# A nanobody against an MGMT family protein from Leptospiraceae bacterium

Target sequence: MSADRQSLNNANDLRNRIVQCIKSIPAGRVASYGQIAKMAGHPRAARQVARVLRQSGRSENLPWHRIINSGGRISLPGRGQIDSPYARQKSLLIKEGIKFDATDRVDFKQFGVRRIRRADMSSKASRKR

Starting nanobody: QVQLQESGGGLVQAGGSLRLSCAASGNINPASIMGWYRQAPGKERELVAGINYVGLTNYADSVKGRFTISRDNAKNTVYLQMNSLKPEDTAVYYCAVKRRDLGPNGGPKTYWGQGTQVTVSS

Here is the predicted structure of the unmutated complex.
Amino acid sequence: MSADRQSLNNANDLRNRIVQCIKSIPAGRVASYGQIAKMAGHPRAARQVARVLRQSGRSENLPWHRIINSGGRISLPGRGQIDSPYARQKSLLIKEGIKFDATDRVDFKQFGVRRIRRADMSSKASRKR
Amino acid sequence: QVQLQESGGGLVQAGGSLRLSCAASGNINPASIMGWYRQAPGKERELVAGINYVGLTNYADSVKGRFTISRDNAKNTVYLQMNSLKPEDTAVYYCAVKRRDLGPNGGPKTYWGQGTQVTVSS
């Protein structure tokens, strides 16, 4: 009972942290799979983020469309096709105001999620006054 | 649920034009595909044209160059401009919305209008 139950509890804890991190992405922002893994406290768990999206994206109504690869691109297939996973993700992002460049890349500097740590950066800037 | 209200069908002479409209109400998400299908007596319902939220289109080969699909996302309305009509275009035209679950593996659910008759006389 104890070892198997502990392993299930640990897996659920990681999954729940990943879910919460995904839910925290506001409309009009994107994050990479690796960024979500890092925010969840497991920076090498990008594949786990993808697994959580496949297993729980629909049932938990996750904003799965706000997650793209580290190159700023949609990883799903069917670019240029009217009814494809690629087209569906792109449509959802454009509705939220995301812009794609001529090579179908999203600029993380403009559209990447921001962390609460901006208050810390403001504090450091205020020190010089 | 999605409800569809079609308009614009009728009788027209060969070579003429018609414009179909379809207003969709209910929960339409940006992943939805809007389009037109048609069914002539004794034939299978076939795709005429489709359009997604970002304006990518597809057309049946038999209507390319003659028909133009367009979409007003703010009104959830799709239009079909039908030019150079032929007697072979005679059919009931159905508005369709293919809505998908928002997950990456979501499957489609298709909602249909009641249909509007288009009759092209020779």

## The site

The site includes a helical stretch of the target from A87 to K95, a loop from G80 to D83, and a patch around R58 and W64. At the start, the nanobody's CDR1 and CDR2 share the helix and the loop, while CDR3 forms salt bridges with target D83 and R58 and reaches W64. Numbering runs sequentially along each chain, with no antibody scheme.

Nothing here is measured: every structure and binding effect is a computational prediction. Each mutant is made from, and compared with, the best design so far, called the reference. Edits always refer to the nanobody.

## CDR1 and CDR2

Problem. Does A31→L retain, exceed or fall short of the starting design's binding?

Solution. It is predicted to exceed it, and becomes the reference. Alanine in CDR1 touches only target R88; leucine keeps that contact and reaches L92. The longer nonpolar side chain probably covers helix surface that a methyl group leaves exposed.

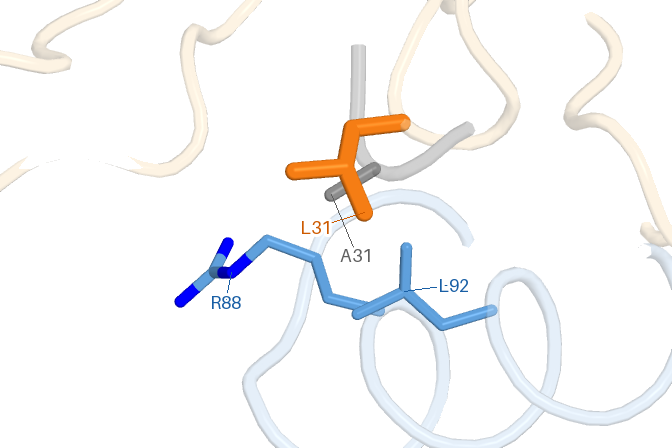
A31→L beside target R88 and L92, with the old side chain gray, the new one orange and target residues blue. Throughout, dashed lines are the polar contacts of just the one model drawn; the text follows the consensus of the predictions, so the two can differ.

Problem. How would you characterise binding after L31→F?

Solution. Impaired, in the prediction, so leucine stays. The ring meets the same target residues, R88 and L92. The backbone of binder P30 gains a hydrogen bond to target S91, but binder L102 loses target L92. A rigid ring may fit less comfortably here.

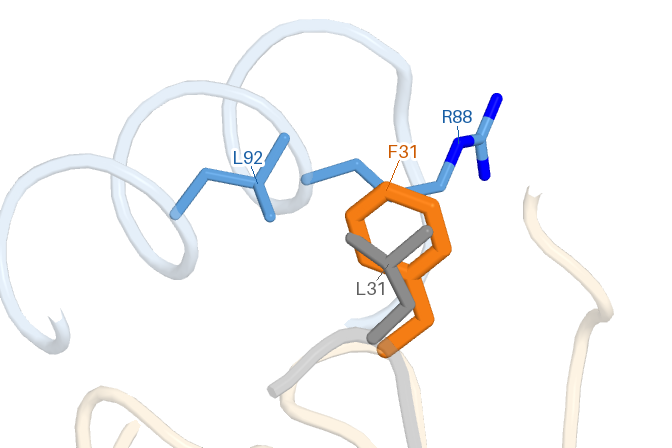
L31→F with target R88 and L92.

Problem. Is P30→I a good idea or a bad one for binding?

Solution. A bad one: predicted affinity drops. Proline rests on target S91, L92 and K95. Isoleucine gives up S91, and binder V54 loses its contact with target K90. Proline restricts the backbone, so it may help hold CDR1 in shape.

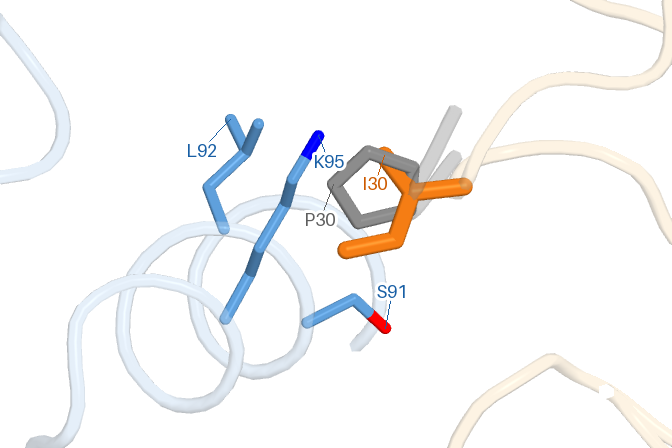
P30→I with target S91, L92 and K95.

Problem. Does Y53→L match, beat or trail the reference?

Solution. It trails far behind in the prediction. This CDR2 tyrosine lies against target S91, I94 and K95, whereas the leucine mutant cannot be placed reliably on the target. Being hydrophobic is apparently not enough here.

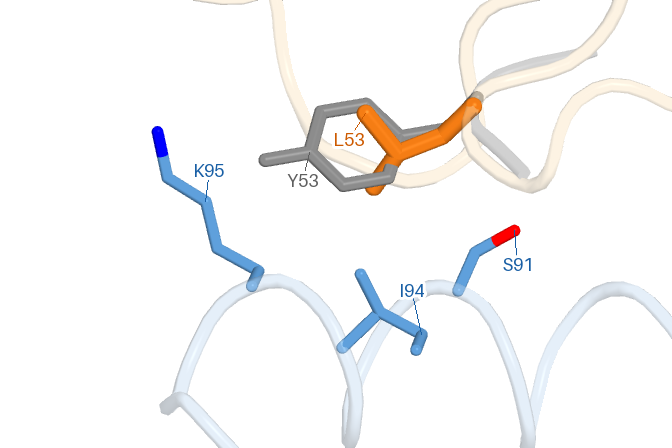
Y53→L with target S91, I94 and K95.

Problem. What happens to binding with I33→F?

Solution. Predicted binding is severely impaired. Isoleucine in CDR1 sits against target I82 and D83; with phenylalanine, no dependable arrangement of the complex emerges. The ring may be too bulky for the space beside this loop.

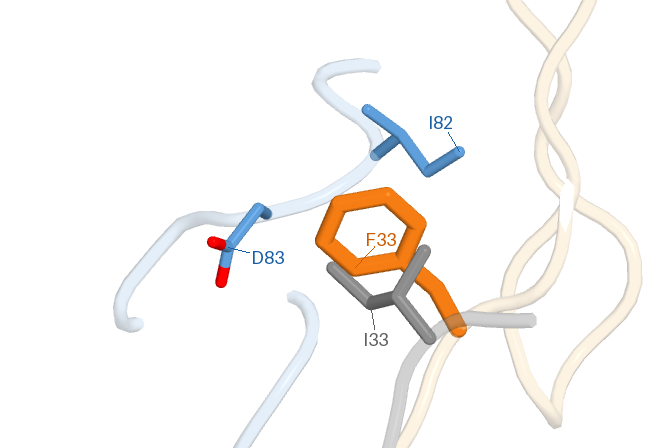
I33→F with target I82 and D83.

## The CDR3 loop and position 53

Problem. Is P104→Y a good move or a bad one?

Solution. Neither, really: modelled binding holds about steady, and proline stays. In the reference this CDR3 residue only grazes target R58, and tyrosine does no more. Binder L102 loses target L92, at little apparent cost.

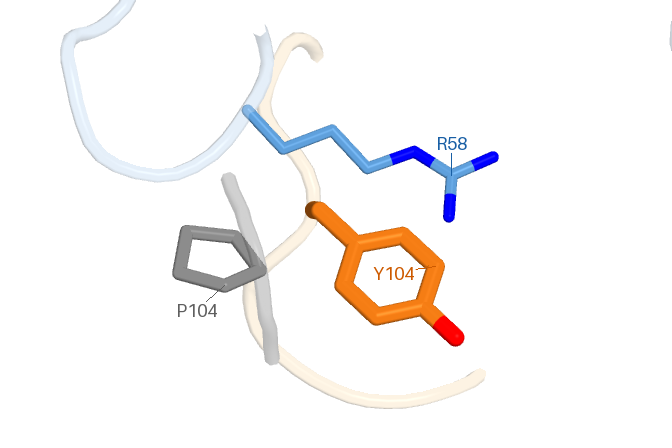
P104→Y with target R58.

Problem. Where does Y53→D stand against the reference?

Solution. Far below it in predicted binding. Tyrosine's packing against target S91, I94 and K95 gives way to a complex too uncertain to interpret. Aspartate might seem a partner for K95, but a short, charged side chain is probably a poor substitute for a broad ring.

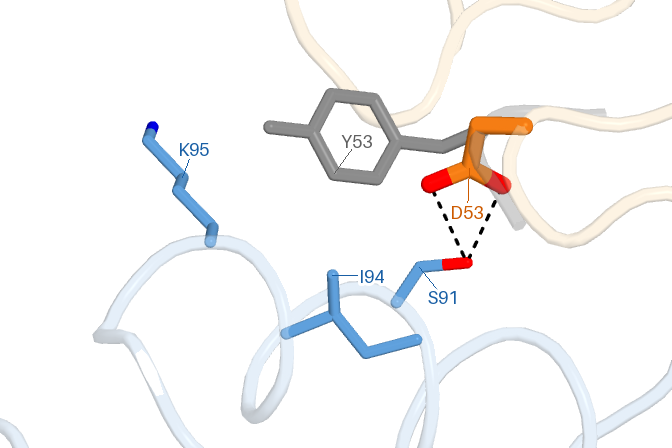
Y53→D with target S91, I94 and K95.

Problem. How would you describe the effect of Y53→T?

Solution. Binding is predicted to weaken, though less than with leucine or aspartate. Threonine donates or accepts a hydrogen bond at target S91, but loses tyrosine's packing on S91, I94 and K95. One polar contact apparently cannot replace that coverage, and tyrosine remains.

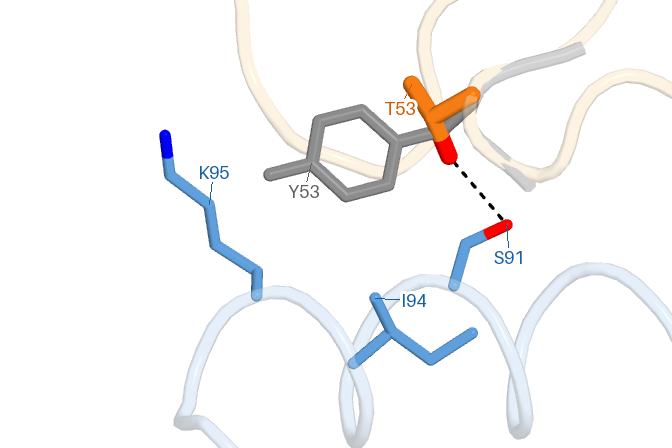
Y53→T with target S91, I94 and K95.

Problem. Is G103→Y/N105→G a good idea or a bad one?

Solution. A good one: predicted affinity rises, and both edits enter the reference. Glycine at 103 only skims target R58, while tyrosine lies against G57, R58, N61 and W64 and hydrogen bonds to N61. Position 105 goes from no lasting contact to brushing R58, and the backbone of binder P104 gains a hydrogen bond to that arginine. The ring adds surface and the new glycine may let the loop adjust, but this mutant cannot separate their contributions.

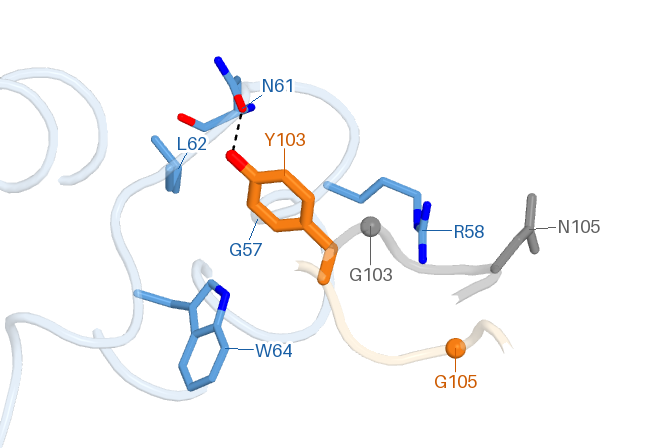
G103→Y/N105→G with target G57, R58, N61, L62 and W64, the old binder laid onto the new pose.

Problem. Does P104→E retain, exceed or fall short of the reference's binding?

Solution. It roughly retains it in the prediction, and is not adopted. Proline's backbone hydrogen bond to target R58 disappears, and glutamate hardly reaches that arginine despite their opposite charges. As with tyrosine, side-chain identity here seems to matter little.

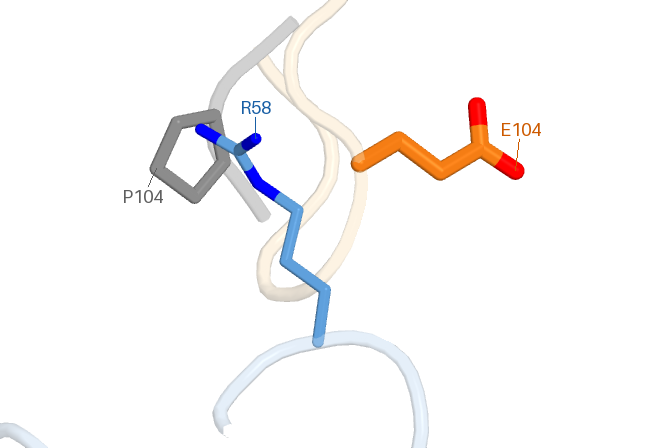
P104→E with target R58, the old binder laid onto the new pose.

## Along the target's helix and loop

Problem. With CDR3 changed, what does L31→F do now?

Solution. It again impairs predicted binding. Phenylalanine keeps leucine's contacts with target R88 and L92 and adds W64, while the backbone of binder P30 again bonds to target S91. These gains do not explain the decline, but both comparisons favor leucine.

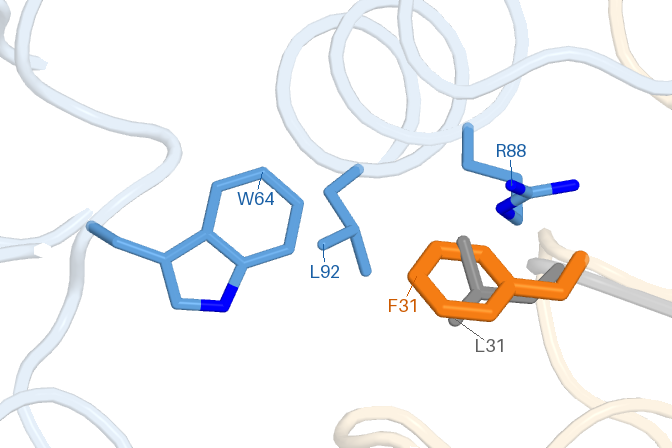
L31→F with target W64, R88 and L92.

Problem. Is N52→I a wise swap or an unwise one?

Solution. Unwise: computed affinity falls sharply. This CDR2 asparagine both touches target I82 and hydrogen bonds to its backbone. Isoleucine keeps the touch but has no polar group for the bond, and neighbouring binder Y53 loses target S91. The bond plausibly positions CDR2 as a whole.

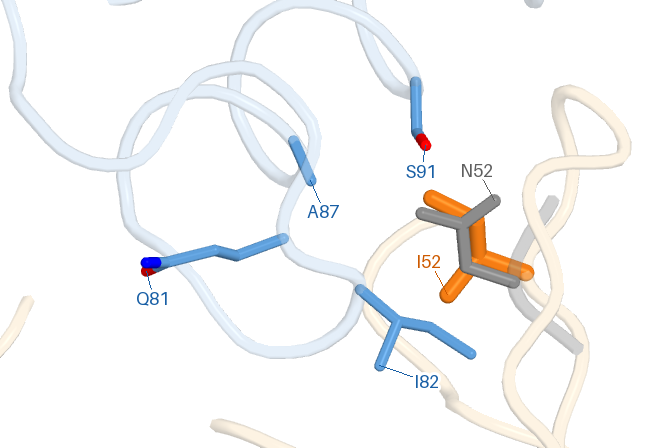
N52→I with target Q81, I82, A87 and S91.

Problem. Does V54→Y match, beat or trail the reference?

Solution. It is predicted to beat it, and takes its place. Valine in CDR2 contacts target K90, S91 and I94; tyrosine keeps all three and extends to A87. Binder L56 also gains target I82. The ring likely covers more of the helix, including the nonpolar stem of K90.

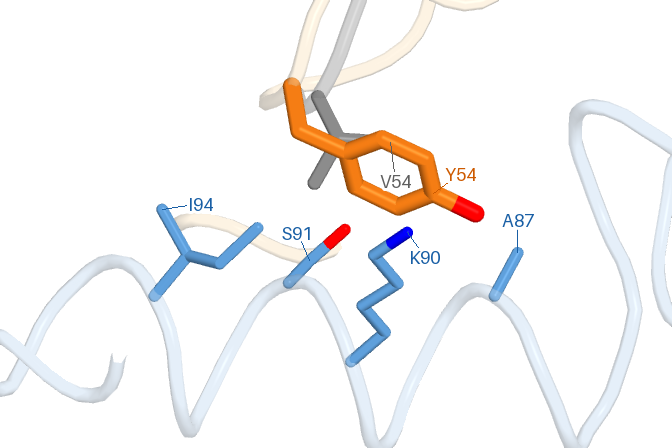
V54→Y with target A87, K90, S91 and I94.

Problem. How would you characterise binding after I28→L?

Solution. Essentially unchanged in the model, so isoleucine stays. Neither residue holds a contact with the target from this CDR1 position, and exchanging similar side chains away from the interface would be expected to do little.

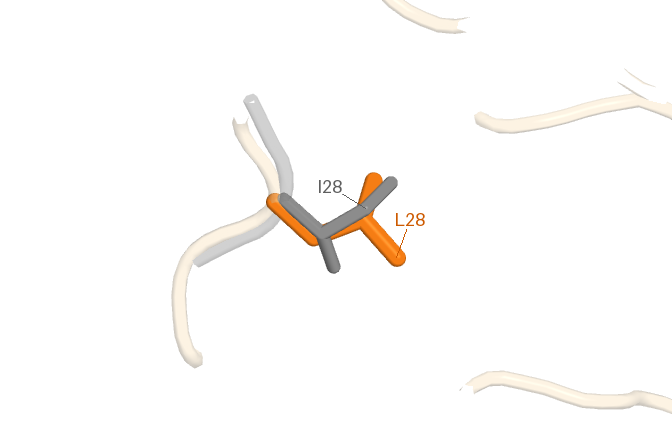
I28→L, with no target residue close enough to be drawn.

Problem. Is Y54→W/L56→F good or bad for binding?

Solution. Bad: predicted binding drops steeply, and neither edit is kept. In the reference, Y54 covers target A87, K90, S91 and I94, and L56 lies along target G80, Q81 and I82. The mutant has no trustworthy bound position. Two enlarged side chains may crowd CDR2, though either alone could be responsible.

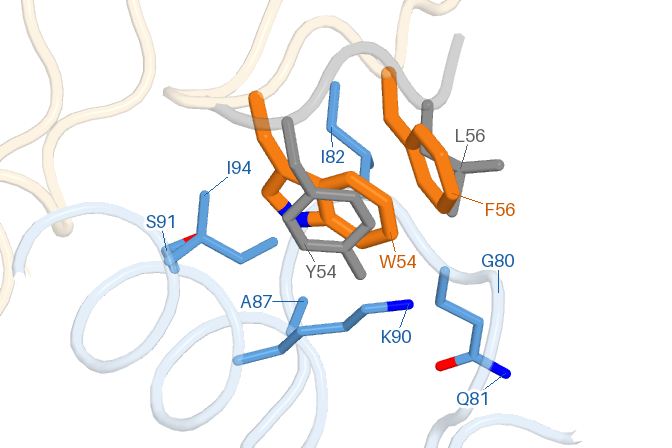
Y54→W/L56→F with target G80, Q81, I82, A87, K90, S91 and I94.

## Contacts across the three CDRs

Problem. Where does Y103→E stand against the reference?

Solution. It falls short in predicted binding. Tyrosine spans target G57, R58, N61 and W64; glutamate merely brushes N61 and forms no salt bridge with R58. This suggests that the ring contributed to the earlier paired gain, although N105→G remains untested alone.

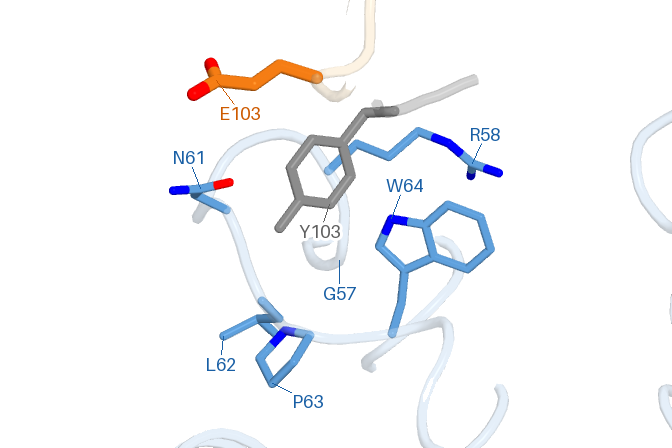
Y103→E with target G57, R58, N61 and W64.

Problem. What happens to binding with Y53→F?

Solution. It is about unchanged in the prediction, and tyrosine is retained. Phenylalanine rests on the same target residues, S91, I94 and K95. Since leucine, aspartate and threonine all do worse, the aromatic ring appears to be what matters, with the hydroxyl dispensable.

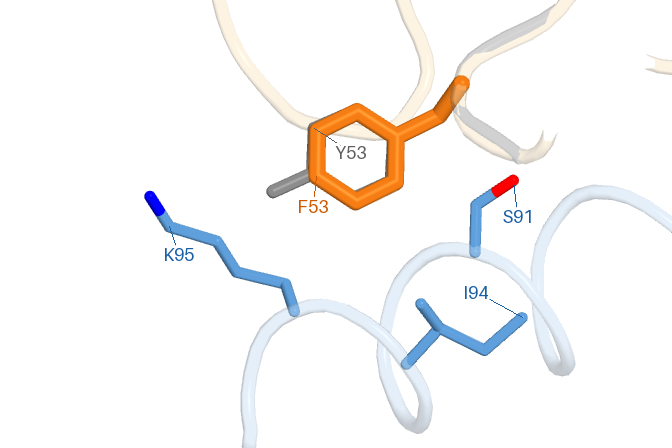
Y53→F with target S91, I94 and K95.

Problem. On the present reference, is I33→F a good idea or a bad one?

Solution. A bad one, with another large predicted loss. Isoleucine still sits against target I82 and D83, and phenylalanine again leaves the complex without a credible placement. The same result in two backgrounds suggests a local limit on size or shape.

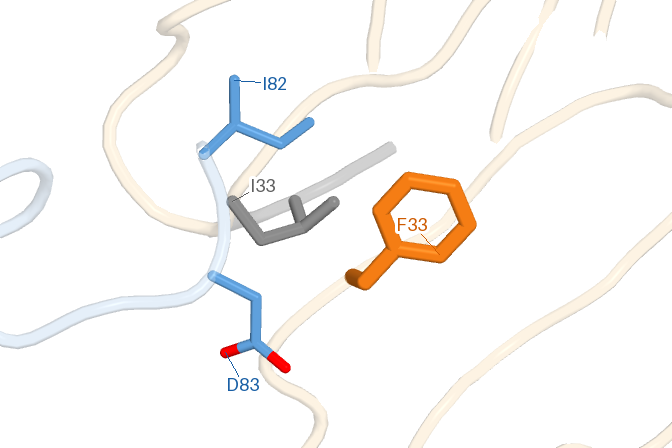
I33→F with target I82 and D83.

## What this target wants

The best design carries A31→L/V54→Y/G103→Y/N105→G. It is predicted to bind far better than the starting nanobody, with a confidently modelled interface.

Its sequence: QVQLQESGGGLVQAGGSLRLSCAASGNINPLSIMGWYRQAPGKERELVAGINYYGLTNYADSVKGRFTISRDNAKNTVYLQMNSLKPEDTAVYYCAVKRRDLYPGGGPKTYWGQGTQVTVSS

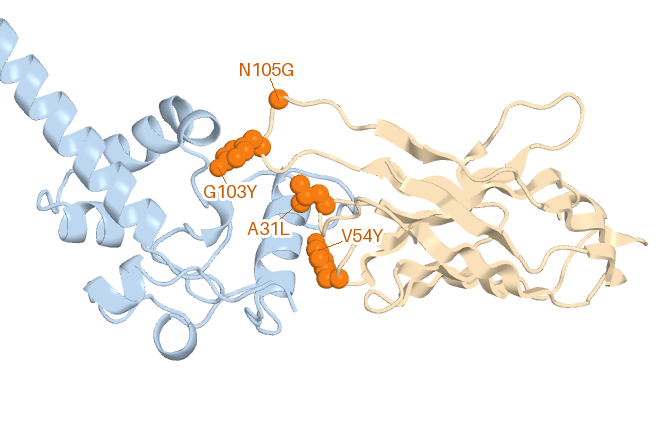
The whole final complex, with the target pale blue, the binder pale orange and the side chains that differ from the start as orange spheres.

Along the target's helix, the predictions favor broad, well-fitted packing. That means proline at binder position 30, leucine at 31 against target R88 and L92, tyrosine or phenylalanine at 53, and tyrosine at 54.

At the target's I82 loop, they favor a compact isoleucine at binder position 33 and an asparagine at 52 that can hydrogen bond to the backbone. Binder L56 and N58 also pack here, and binder K98 and R100 form salt bridges with target D83, though none of these four is tested alone.

At the patch around target R58 and W64, they favor tyrosine at binder position 103, accompanied here by glycine at 105. Positions 104 and 28 tolerate the replacements tried.

The predictions argue against phenylalanine at 31 or 33, isoleucine at 30 or 52, giving up the ring at 53, and enlarging 54 and 56 together. Acidic residues at 53, 103 and 104 bring no predicted gain despite the target's nearby positive charges. Added bulk is favored only where it fits, and where existing hydrogen bonds and packing survive.